# Minibinder design against a Roseovarius heavy-metal-associated domain

The target was a heavy-metal-associated domain-containing protein from Roseovarius sp. A-2, and the sequence used may be only one domain of it. The site comprised an exposed strand edge and neighbouring helices.

Target sequence: MGTTHLKIAIEGMTCASCVGRVESTLADVDGVRDVSVNLASESAQMDVAEGTDFTQIATALESIGYPLRSRTVKLTLTSMSCASCVSRVDRALGALPGVLDVNVNLASESATVTIADGVVTPQELLTAT

Starting minibinder, 91 residues: GPEFLEKYSKLLLKLEVEFGDGSIYLAEVRQDKDGRFYLYVYRGDNYALARLEKDGIEYEDYNFDDDRAREEVARHVEIAAAVFRAQFLPQ

Structure prediction before any mutation:
């Protein structure tokens, strides 16, 4: 139980006046704290509580005209063979921080995941040796 | 590295992860003789080797060219671990 530190890329953030709007918008999302926006890198950092609905962050930013940058990831899954696997994989991928959409296709044994660009894992995972 | 994993472990899952910019990472989940699960994610010389725990990931070895590569590898580790747990561990 805890918080996850997120860093996301934001499109169209090219002037100082948009920093305040982005900060205020993100701070109003349930579960989001400690928002810091960096104009030079066109990114925002924040802490999100466990269970925070990441799509609320994306929707809030889109509503003010500064959508987060996202990218599509295509997975080829060599061992997925049943409908129950599809739903479990879909749910597991959708629960990852920064995931906006998941489409699992059993017939092609693949999944398409839309994720926010620039999202990083918590530091503890990368330094645990 | 990967040579050790191939000799002393059984391949359980292999993923090819392609980003829209055309970069491709490979991810393998393997089980050693003691029943422990290992995840190896790599693209060229950028990689991480991690032991998969029930609710966590312990990195045992890694090499990254820069912070961007580190973030990319870490993201792929999360994706591959989620897929593996969904298919192999909820039972």
């Amino acid at each position: 139980m805890g918080t996850t530190h997120l860093k996301i890329a934001i499109e169209g953030m090219t002037c100082a006046s948009c920093v305040g709007r982005v900060e205020s918008t993100l701070a109003d999302v349930d579960g989001v704290r400690d928002v810091s926006v960096n104009l030079a890198s066109e990114s925002a950092q924040m802490d999100v509580a466990e269970g925070t609905d990441f799509t609320q962050i994306a929707t809030a930013l889109e509503s003010i005209g500064y959508p987060l940058r996202s990218r599509t990831v295509k997975l080829t899954l060599t061992s997925m063979s049943c409908a129950s696997c599809v739903s479990r994989v879909d749910r597991a991928l959708g629960a990852l921080p920064g995931v906006l959409d998941v489409n699992v296709n059993l017939a092609s044994e693949s999944a398409t995941v839309t994720i926010a660009d620039g999202v990083v894992t918590p530091q503890e995972l990368l330094t645990a040796t | 590295g990967p040579e050790f994993l191939e000799k002393y472990s059984k391949l359980l899952l292999k993923l090819e992860v392609e980003f829209g910019d055309g970069s491709i990472y490979l991810a393998e989940v393997r089980q050693d003789k003691d029943g422990r699960f290992y995840l190896y994610v790599y693209r060229g010389d950028n990689y991480a080797l991690a032991r998969l725990e029930k609710d966590g990931i312990e990195y045992e070895d890694y090499n990254f060219d820069d912070d961007r590569a580190r973030e990319e590898v870490a993201r792929h580790v999360e994706i591959a671990a989620a897929v593996f747990r969904a298919q192999f561990l909820p039972q």

At the start, binder strand 1 paired with target Lys74 and Thr76 through backbone hydrogen bonds. Binder helix 2 lay against a largely hydrophobic surface that included target Leu77, Val89, Ala92, Leu93 and Leu96. All structures and changes in binding described here were computed, not measured. Every change was to the binder, and each round was built on and compared with the running best.

## Round 1: Glu71Ser + Glu78Gln

Both changes lay in helix 2, where Glu71 had no steady contact and Glu78 only grazed target Leu96, Pro97 and Pro122. Predicted binding was improved, and the pair was carried forward. Ser71 met target Val119 and hydrogen-bonded to the Val120 backbone, while Gln78 packed against Leu96 and Pro122. Binder Glu72 gained a salt bridge to target Arg71. Neutral side chains probably suited this nonpolar patch better than carboxylates, though neither change was tested alone.

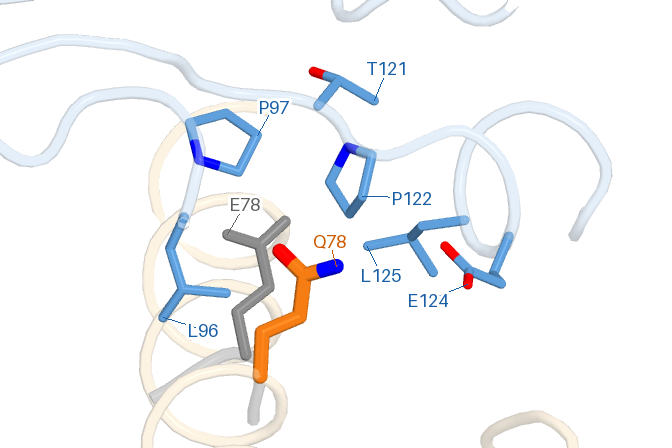
Glu78Gln near target Leu96, Pro97 and Pro122, with the old side chain gray, the new one orange and target residues blue. Each close-up shows one of several predicted models, with close polar atoms joined by dashes; the discussion ignores those that don't recur across predictions.

## Round 2: Arg70Leu

Arg70, in helix 2, rested against target Leu125. With leucine there, predicted affinity was lower, and the change was dropped. Leu70 touched the same residue, so the contacts did not explain the loss.

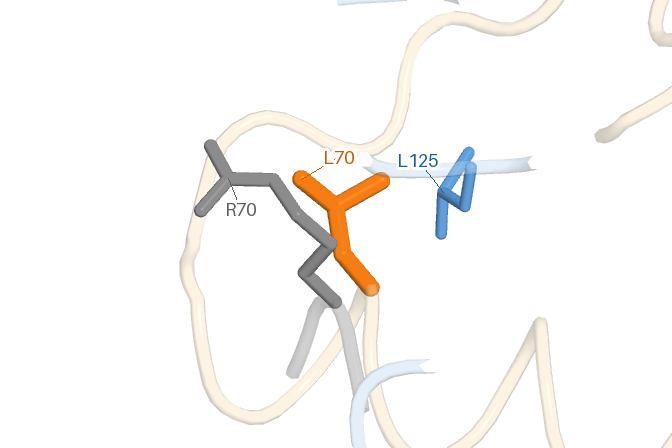
Arg70Leu beside target Leu125.

## Round 3: Ala74Met

Ala74, one helical turn further on, sat against target Pro122. Methionine reduced predicted binding and was not kept. It touched target Leu125 instead, suggesting that a longer side chain could not occupy the methyl group's place beside the proline.

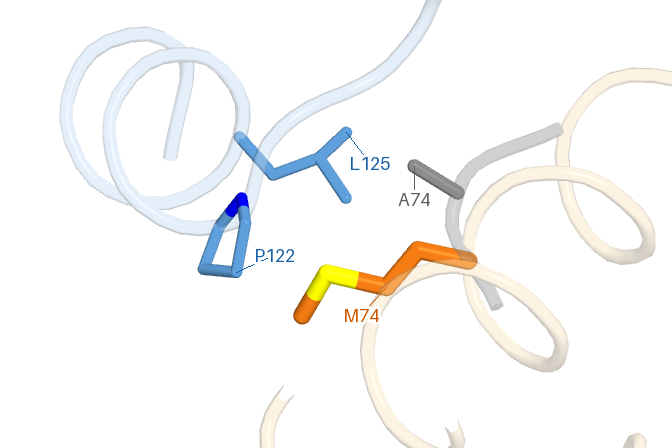
Ala74Met with target Pro122 and Leu125.

## Round 4: Leu12Asn + Phe19Gln + Arg75Leu + Ala82Phe

Leu12 in strand 1 brushed target Ser79, and the loop residue Phe19 lay against target Arg71. In helix 2, Ala82 touched target Ala92 and Leu96. Arg75, although near the like charge of target Arg71, packed against Ile115 and Val120 and hydrogen-bonded to the backbone of Ala116 and Gly118.

Predicted affinity was far lower, and the set was discarded. Leu75 could not make those hydrogen bonds, Gln19 made only faint contact, and binder Ser71 lost its bond to target Val120. Phe82 added target Ala95, but its bulk may have displaced the helix. No single change could be blamed.

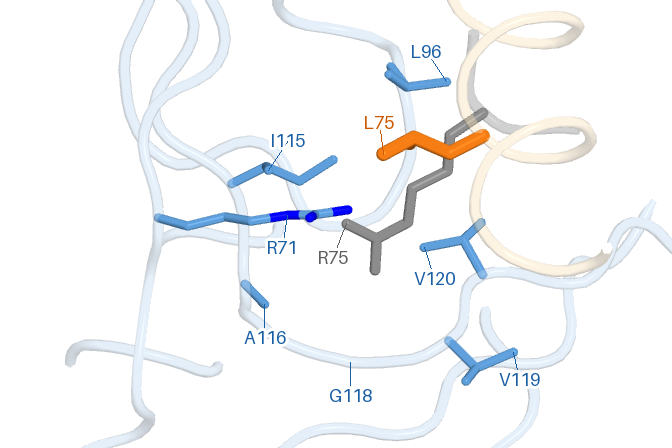
Arg75Leu among target Arg71, Ile115, Ala116, Gly118 and Val120.

## Round 5: Val83Ala + Ala86Val

Late in helix 2, Val83 packed against target Leu77 and Leu93, while Ala86 touched Arg88 and Val89 and made a backbone hydrogen bond to Arg88. Predicted binding was greatly reduced, so neither change stayed. Ala83 hardly reached target Leu77, Val86 found no new partner, and binder Pro90 lost target Arg88. The pair probably left a hydrophobic gap while crowding the next turn.

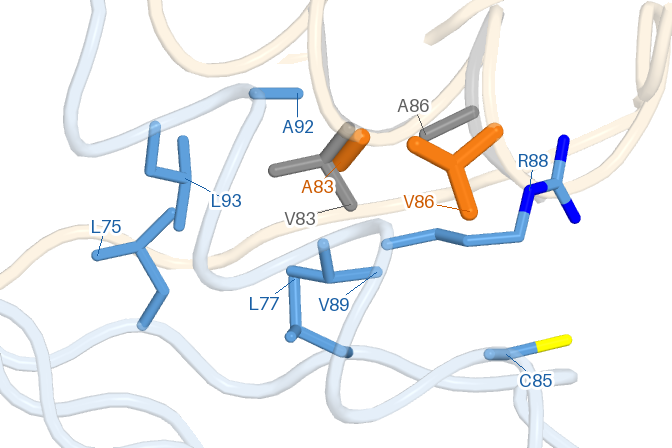
Val83Ala + Ala86Val facing target Leu77, Arg88, Val89 and Leu93.

## Round 6: Glu16Gln + Tyr62Phe + Arg68Ile + Ala86Ser

Glu16 in strand 1 lightly touched target Lys74 and Leu75, and Tyr62 in strand 5 grazed Thr129. Arg68 in helix 2 formed a salt bridge with target Asp117, near Arg71, and Ala86 contacted Arg88 and Val89.

The variant had lower predicted affinity and was set aside. Gln16 paired with the backbone of target Thr76, and Phe62 reached Leu125. However, Ile68 lost the salt bridge and Ser86 no longer packed against Val89, which plausibly outweighed those gains.

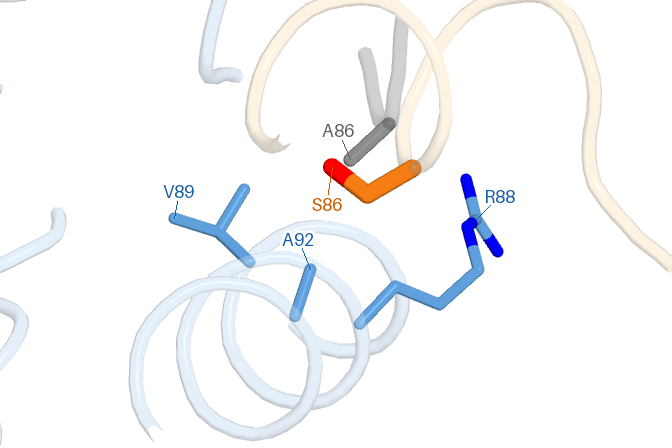
Ala86Ser near target Arg88, Val89 and Ala92.

## Round 7: Lys14Gln + Gln78Asn

Lys14 in strand 1 just reached target Thr76, and Gln78 lay against Leu96 and Pro122. Predicted binding was essentially unchanged, and the running best stood. Gln14 made backbone hydrogen bonds with target Thr78, while the shorter Asn78 kept Leu96 but lost Pro122. Binder Gln87 also picked up target Cys85. Gains and losses may have cancelled.

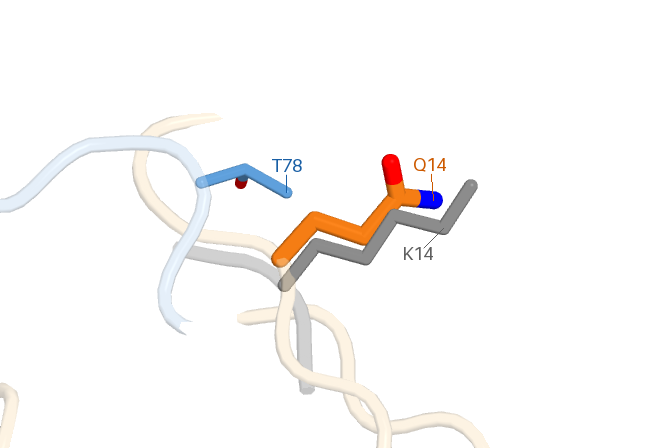
Lys14Gln beside target Thr78, with the old binder laid onto the new pose.

## Round 8: Lys14Pro + Ser71Arg

Lys14 grazed target Thr76, while Ser71 touched Val119 and bonded to the Val120 backbone. Together the changes reduced predicted binding and were rejected. Pro14 made a backbone hydrogen bond to target Thr78, but binder Arg71 only skimmed Val120, and binder Arg75 lost Ala116 and Val120. The arginine may have loosened this patch, or proline, which lacks a backbone NH, may have disturbed the strand.

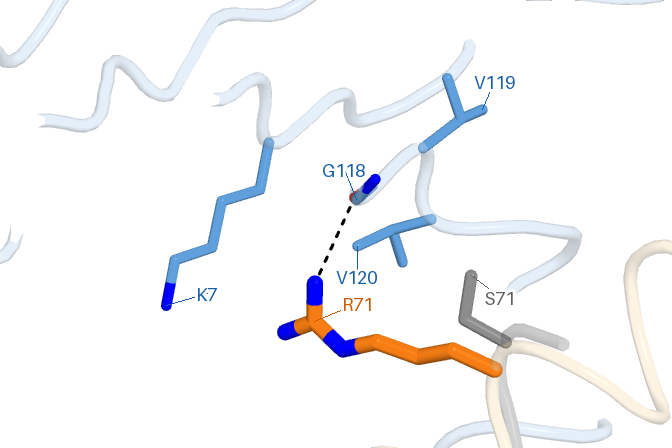
Ser71Arg near target Gly118, Val119 and Val120.

## Round 9: Val17Phe + Ser71Arg + Ala74Glu + His76Ala

Val17 in strand 1 touched target Val73. In helix 2, Ser71 engaged target Val119 and Val120, Ala74 met Pro122, and His76 had no steady partner. Predicted affinity stayed about the same, and nothing was adopted.

Binder Arg71, Glu74 and Ala76 made no steady contacts, but Phe17 reached target Leu75 as well as Val73. Binder Arg75 exchanged its bond to target Ala116 for one to the Pro97 backbone and moved clear of target Arg71. These shifts may have offset the losses, so neither Ser71 nor Ala74 appeared indispensable.

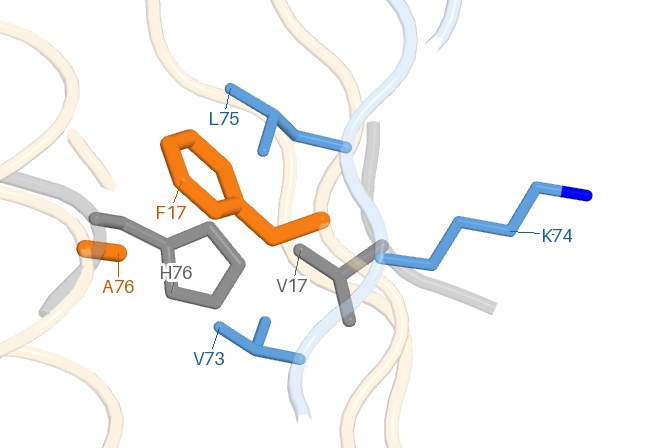
Val17Phe + His76Ala with target Val73, Lys74 and Leu75, the old binder laid onto the new pose.

## Round 10: Leu12Ile

Leu12 had only a glancing contact with target Ser79. Isoleucine left predicted binding about unchanged and was not retained. It had no steady partner, consistent with a position at the margin of the interface.

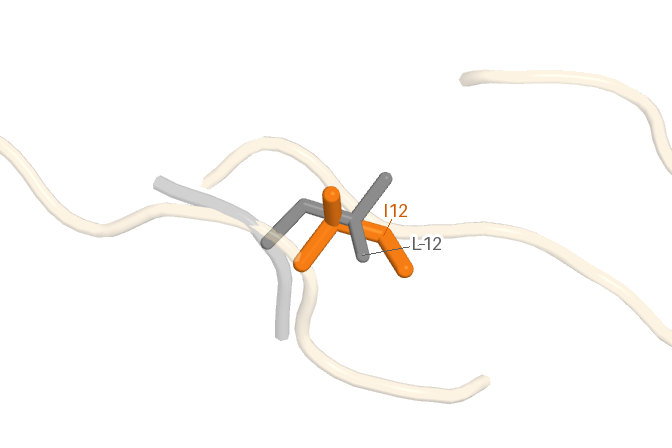
Leu12Ile, with the old binder laid onto the new pose and no target residue close enough to draw.

## Round 11: Phe19Met

Phe19, in the loop after strand 1, lay against target Arg71. This single change gave higher predicted affinity and joined the running best. Met19 packed against target Val73, while binder Tyr62 gained Ala128 and binder Ser71 packed against Val120. A flexible hydrophobic chain probably fitted this end of the strand better than a rigid ring.

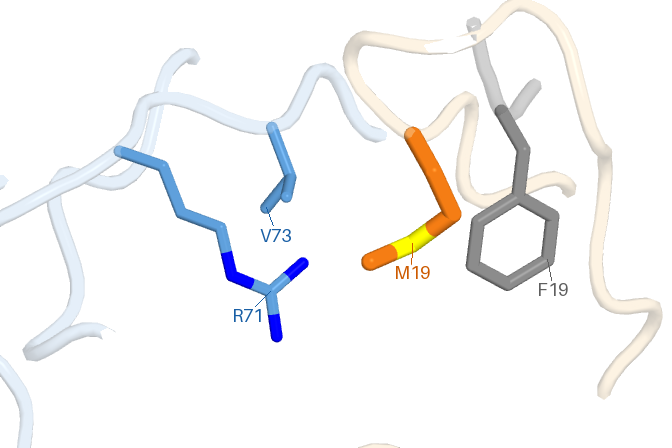
Phe19Met near target Arg71 and Val73, with the old binder laid onto the new pose.

## Round 12: Ala74Arg + Phe88Tyr

Ala74 touched target Pro122, and Phe88, at the end of helix 2, brushed Ser79. Predicted binding was sharply reduced, and both changes were dropped. Tyr88 kept the same faint contact, whereas Arg74 moved to target Leu125, as methionine had. Binder Tyr59 lost target Glu124, and binder Tyr62 lost Leu125 and Ala128. The long arginine may have displaced these tyrosines from the target's last helix.

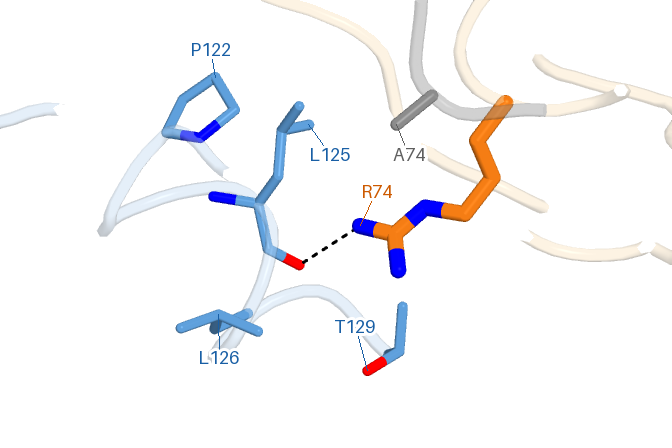
Ala74Arg among target Pro122, Leu125, Leu126 and Thr129.

## Round 13: Ile24Val + Glu53Asp + Arg70Leu + His76Asn

Ile24 in strand 2, Glu53 in strand 4 and His76 in helix 2 had no steady target contacts, while Arg70 touched target Leu125. Predicted binding was improved, and all four changes were carried forward.

Leu70 only grazed Leu125, and the other new residues still had no steady partner. Binder Met19 gained a backbone hydrogen bond to target Arg71, and binder Arg75 bonded to the Gly118 backbone, although Val17, Tyr62 and Phe64 of the binder lost some packing. The benefit was probably indirect and could not be assigned, especially as Arg70Leu alone had lowered predicted affinity.

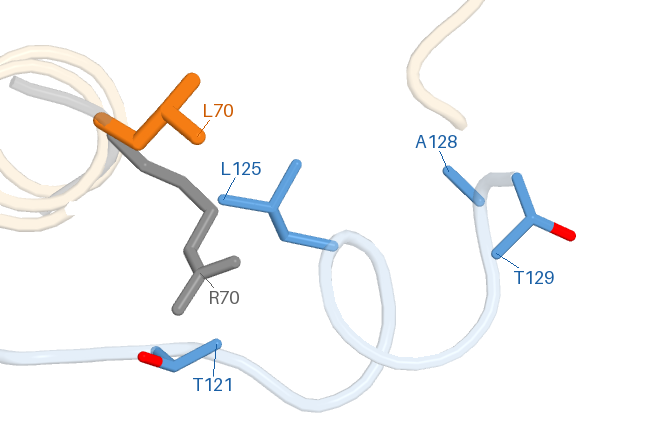
Arg70Leu near target Thr121, Leu125, Ala128 and Thr129.

## Round 14: Leu13Lys + Glu16Leu + Asp21Tyr + Ala74Leu

Leu13 in strand 1 grazed target Ser79, Glu16 paired with the Thr76 backbone, the loop residue Asp21 brushed target Arg71, and Ala74 met Pro122. Predicted affinity was much lower, and the variant was discarded. It could not be placed reliably on the target, so no new contacts could be read. A disturbed strand or crowding at binder position 74 were possible causes.

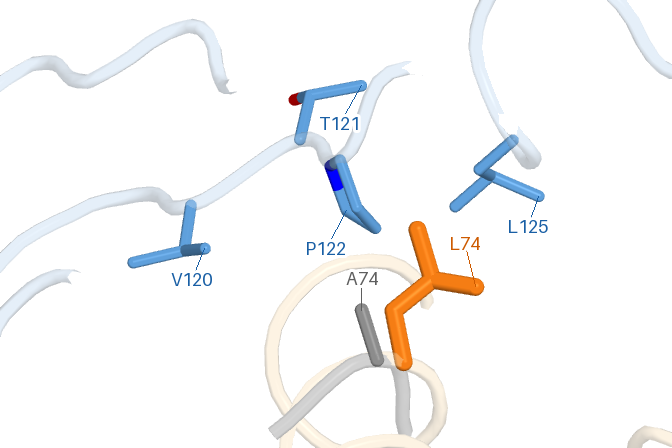
Ala74Leu near target Val120, Pro122 and Leu125, with the variant laid onto the earlier design's pose.

## Round 15: Lys14Val + Arg75Trp + Ala82Leu + Gln91Glu

Lys14 now made backbone hydrogen bonds with target Thr78. Arg75 packed against target Ile115 and Val120 and bonded to Ala116 and Gly118, Ala82 touched Ala92 and Leu96, and the terminal Gln91 lay against Arg88.

The combination greatly reduced predicted binding and was not kept. Val14 preserved the strand pairing and Leu82 kept its partners, but Glu91 hardly touched target Arg88 and binder Val83 lost Leu93. Trp75 packed against target Leu96, Val99, Val113 and Ile115 without arginine's hydrogen bonds. As in round 4, losing those bonds while enlarging binder position 82 may have unseated the helix.

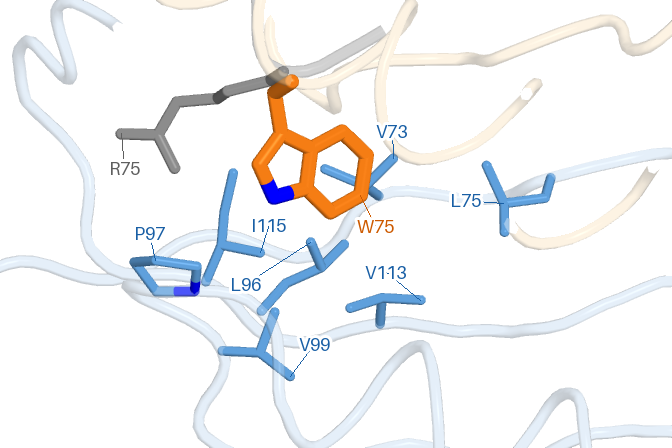
Arg75Trp among target Leu96, Val99, Val113 and Ile115.

## Round 16: Lys14Ile + Leu15Phe + Glu16Leu + Glu18Leu

All four changes fell in strand 1. Lys14, Glu16 and Glu18 paired with the backbone of target Thr78, Thr76 and Lys74, respectively. Glu18 also packed against Lys74, and Leu15 against Leu77. Predicted affinity was far lower, with no trustworthy bound arrangement, and the set was rejected. Backbone pairing needs no particular side chain, but so many hydrophobic replacements may have upset the strand's pattern of exposed and buried faces.

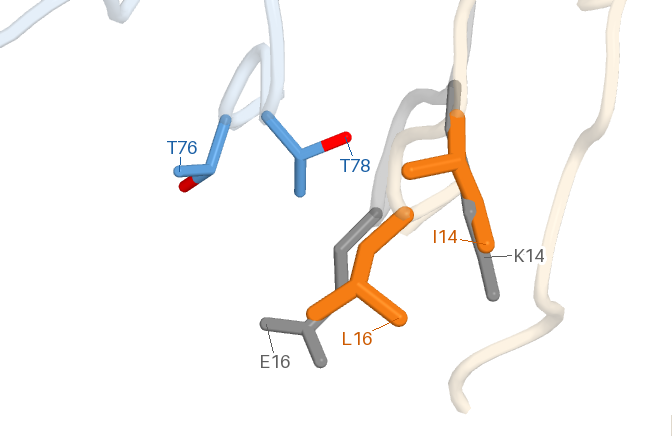
Lys14Ile + Glu16Leu opposite target Thr76 and Thr78, with the variant laid onto the earlier design's pose.

## Round 17: Ile57Val + Glu72Pro

Ile57 in strand 5 grazed target Glu124, and Glu72 in helix 2 formed a salt bridge with target Arg71. Predicted binding was strongly reduced, leaving the running best in place. Val57 reached target Leu125, but Pro72 lost the salt bridge. Binder Met19 lost its bond to target Arg71, and binder Tyr59 and Tyr62 lost Glu124 and Leu125. Proline probably distorted the helix as well as removing the charge.

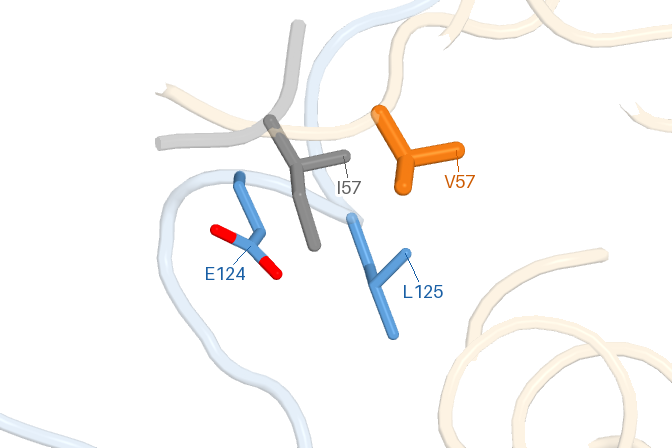
Ile57Val near target Glu124 and Leu125.

## The final design

The best design overall came from round 13 and carried Phe19Met + Ile24Val + Glu53Asp + Arg70Leu + Ser and Gln from round 1 (Glu71Ser + Glu78Gln) + His76Asn. Its predicted binding was greatly improved over the start, and its interface was modelled with confidence.

Final sequence: GPEFLEKYSKLLLKLEVEMGDGSVYLAEVRQDKDGRFYLYVYRGDNYALARLDKDGIEYEDYNFDDDRALSEVARNVQIAAAVFRAQFLPQ

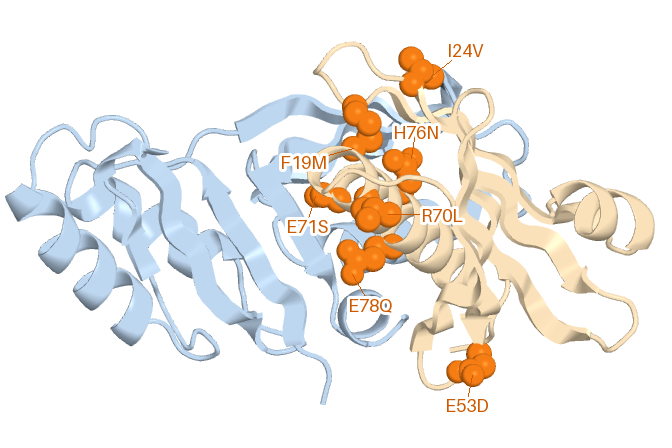
The final complex, with the target pale blue, the binder pale orange and side chains that differ from the start as orange spheres.

## What this target wants from a binder

The predictions favored a binder strand paired with target Lys74, Thr76 and Thr78 through positions 18, 16 and 14, with Leu15 against target Leu77 and a flexible Met19 against Val73.

Along binder helix 2, they favored a small polar Ser71 at target Val120, a compact Ala74 at Pro122 and a neutral amide at position 78 beside Leu96. Binder Ile79 and Val83 covered target Leu93, flanked by small alanines at 82 and 86. Binder Arg75 bonded to the backbone of target Ala116 and Gly118, while binder Arg68 and Glu72 paired with target Asp117 and Arg71. Binder Tyr59 and Tyr62 added packing at target Leu125.

The predictions argued against hydrophobic replacements for binder Arg75, bulk at 82 or 86, shrinking Val83, proline within helix 2 and a heavily hydrophobic strand 1, although all of these were tested only in combination. Methionine at binder position 74 lowered predicted affinity on its own.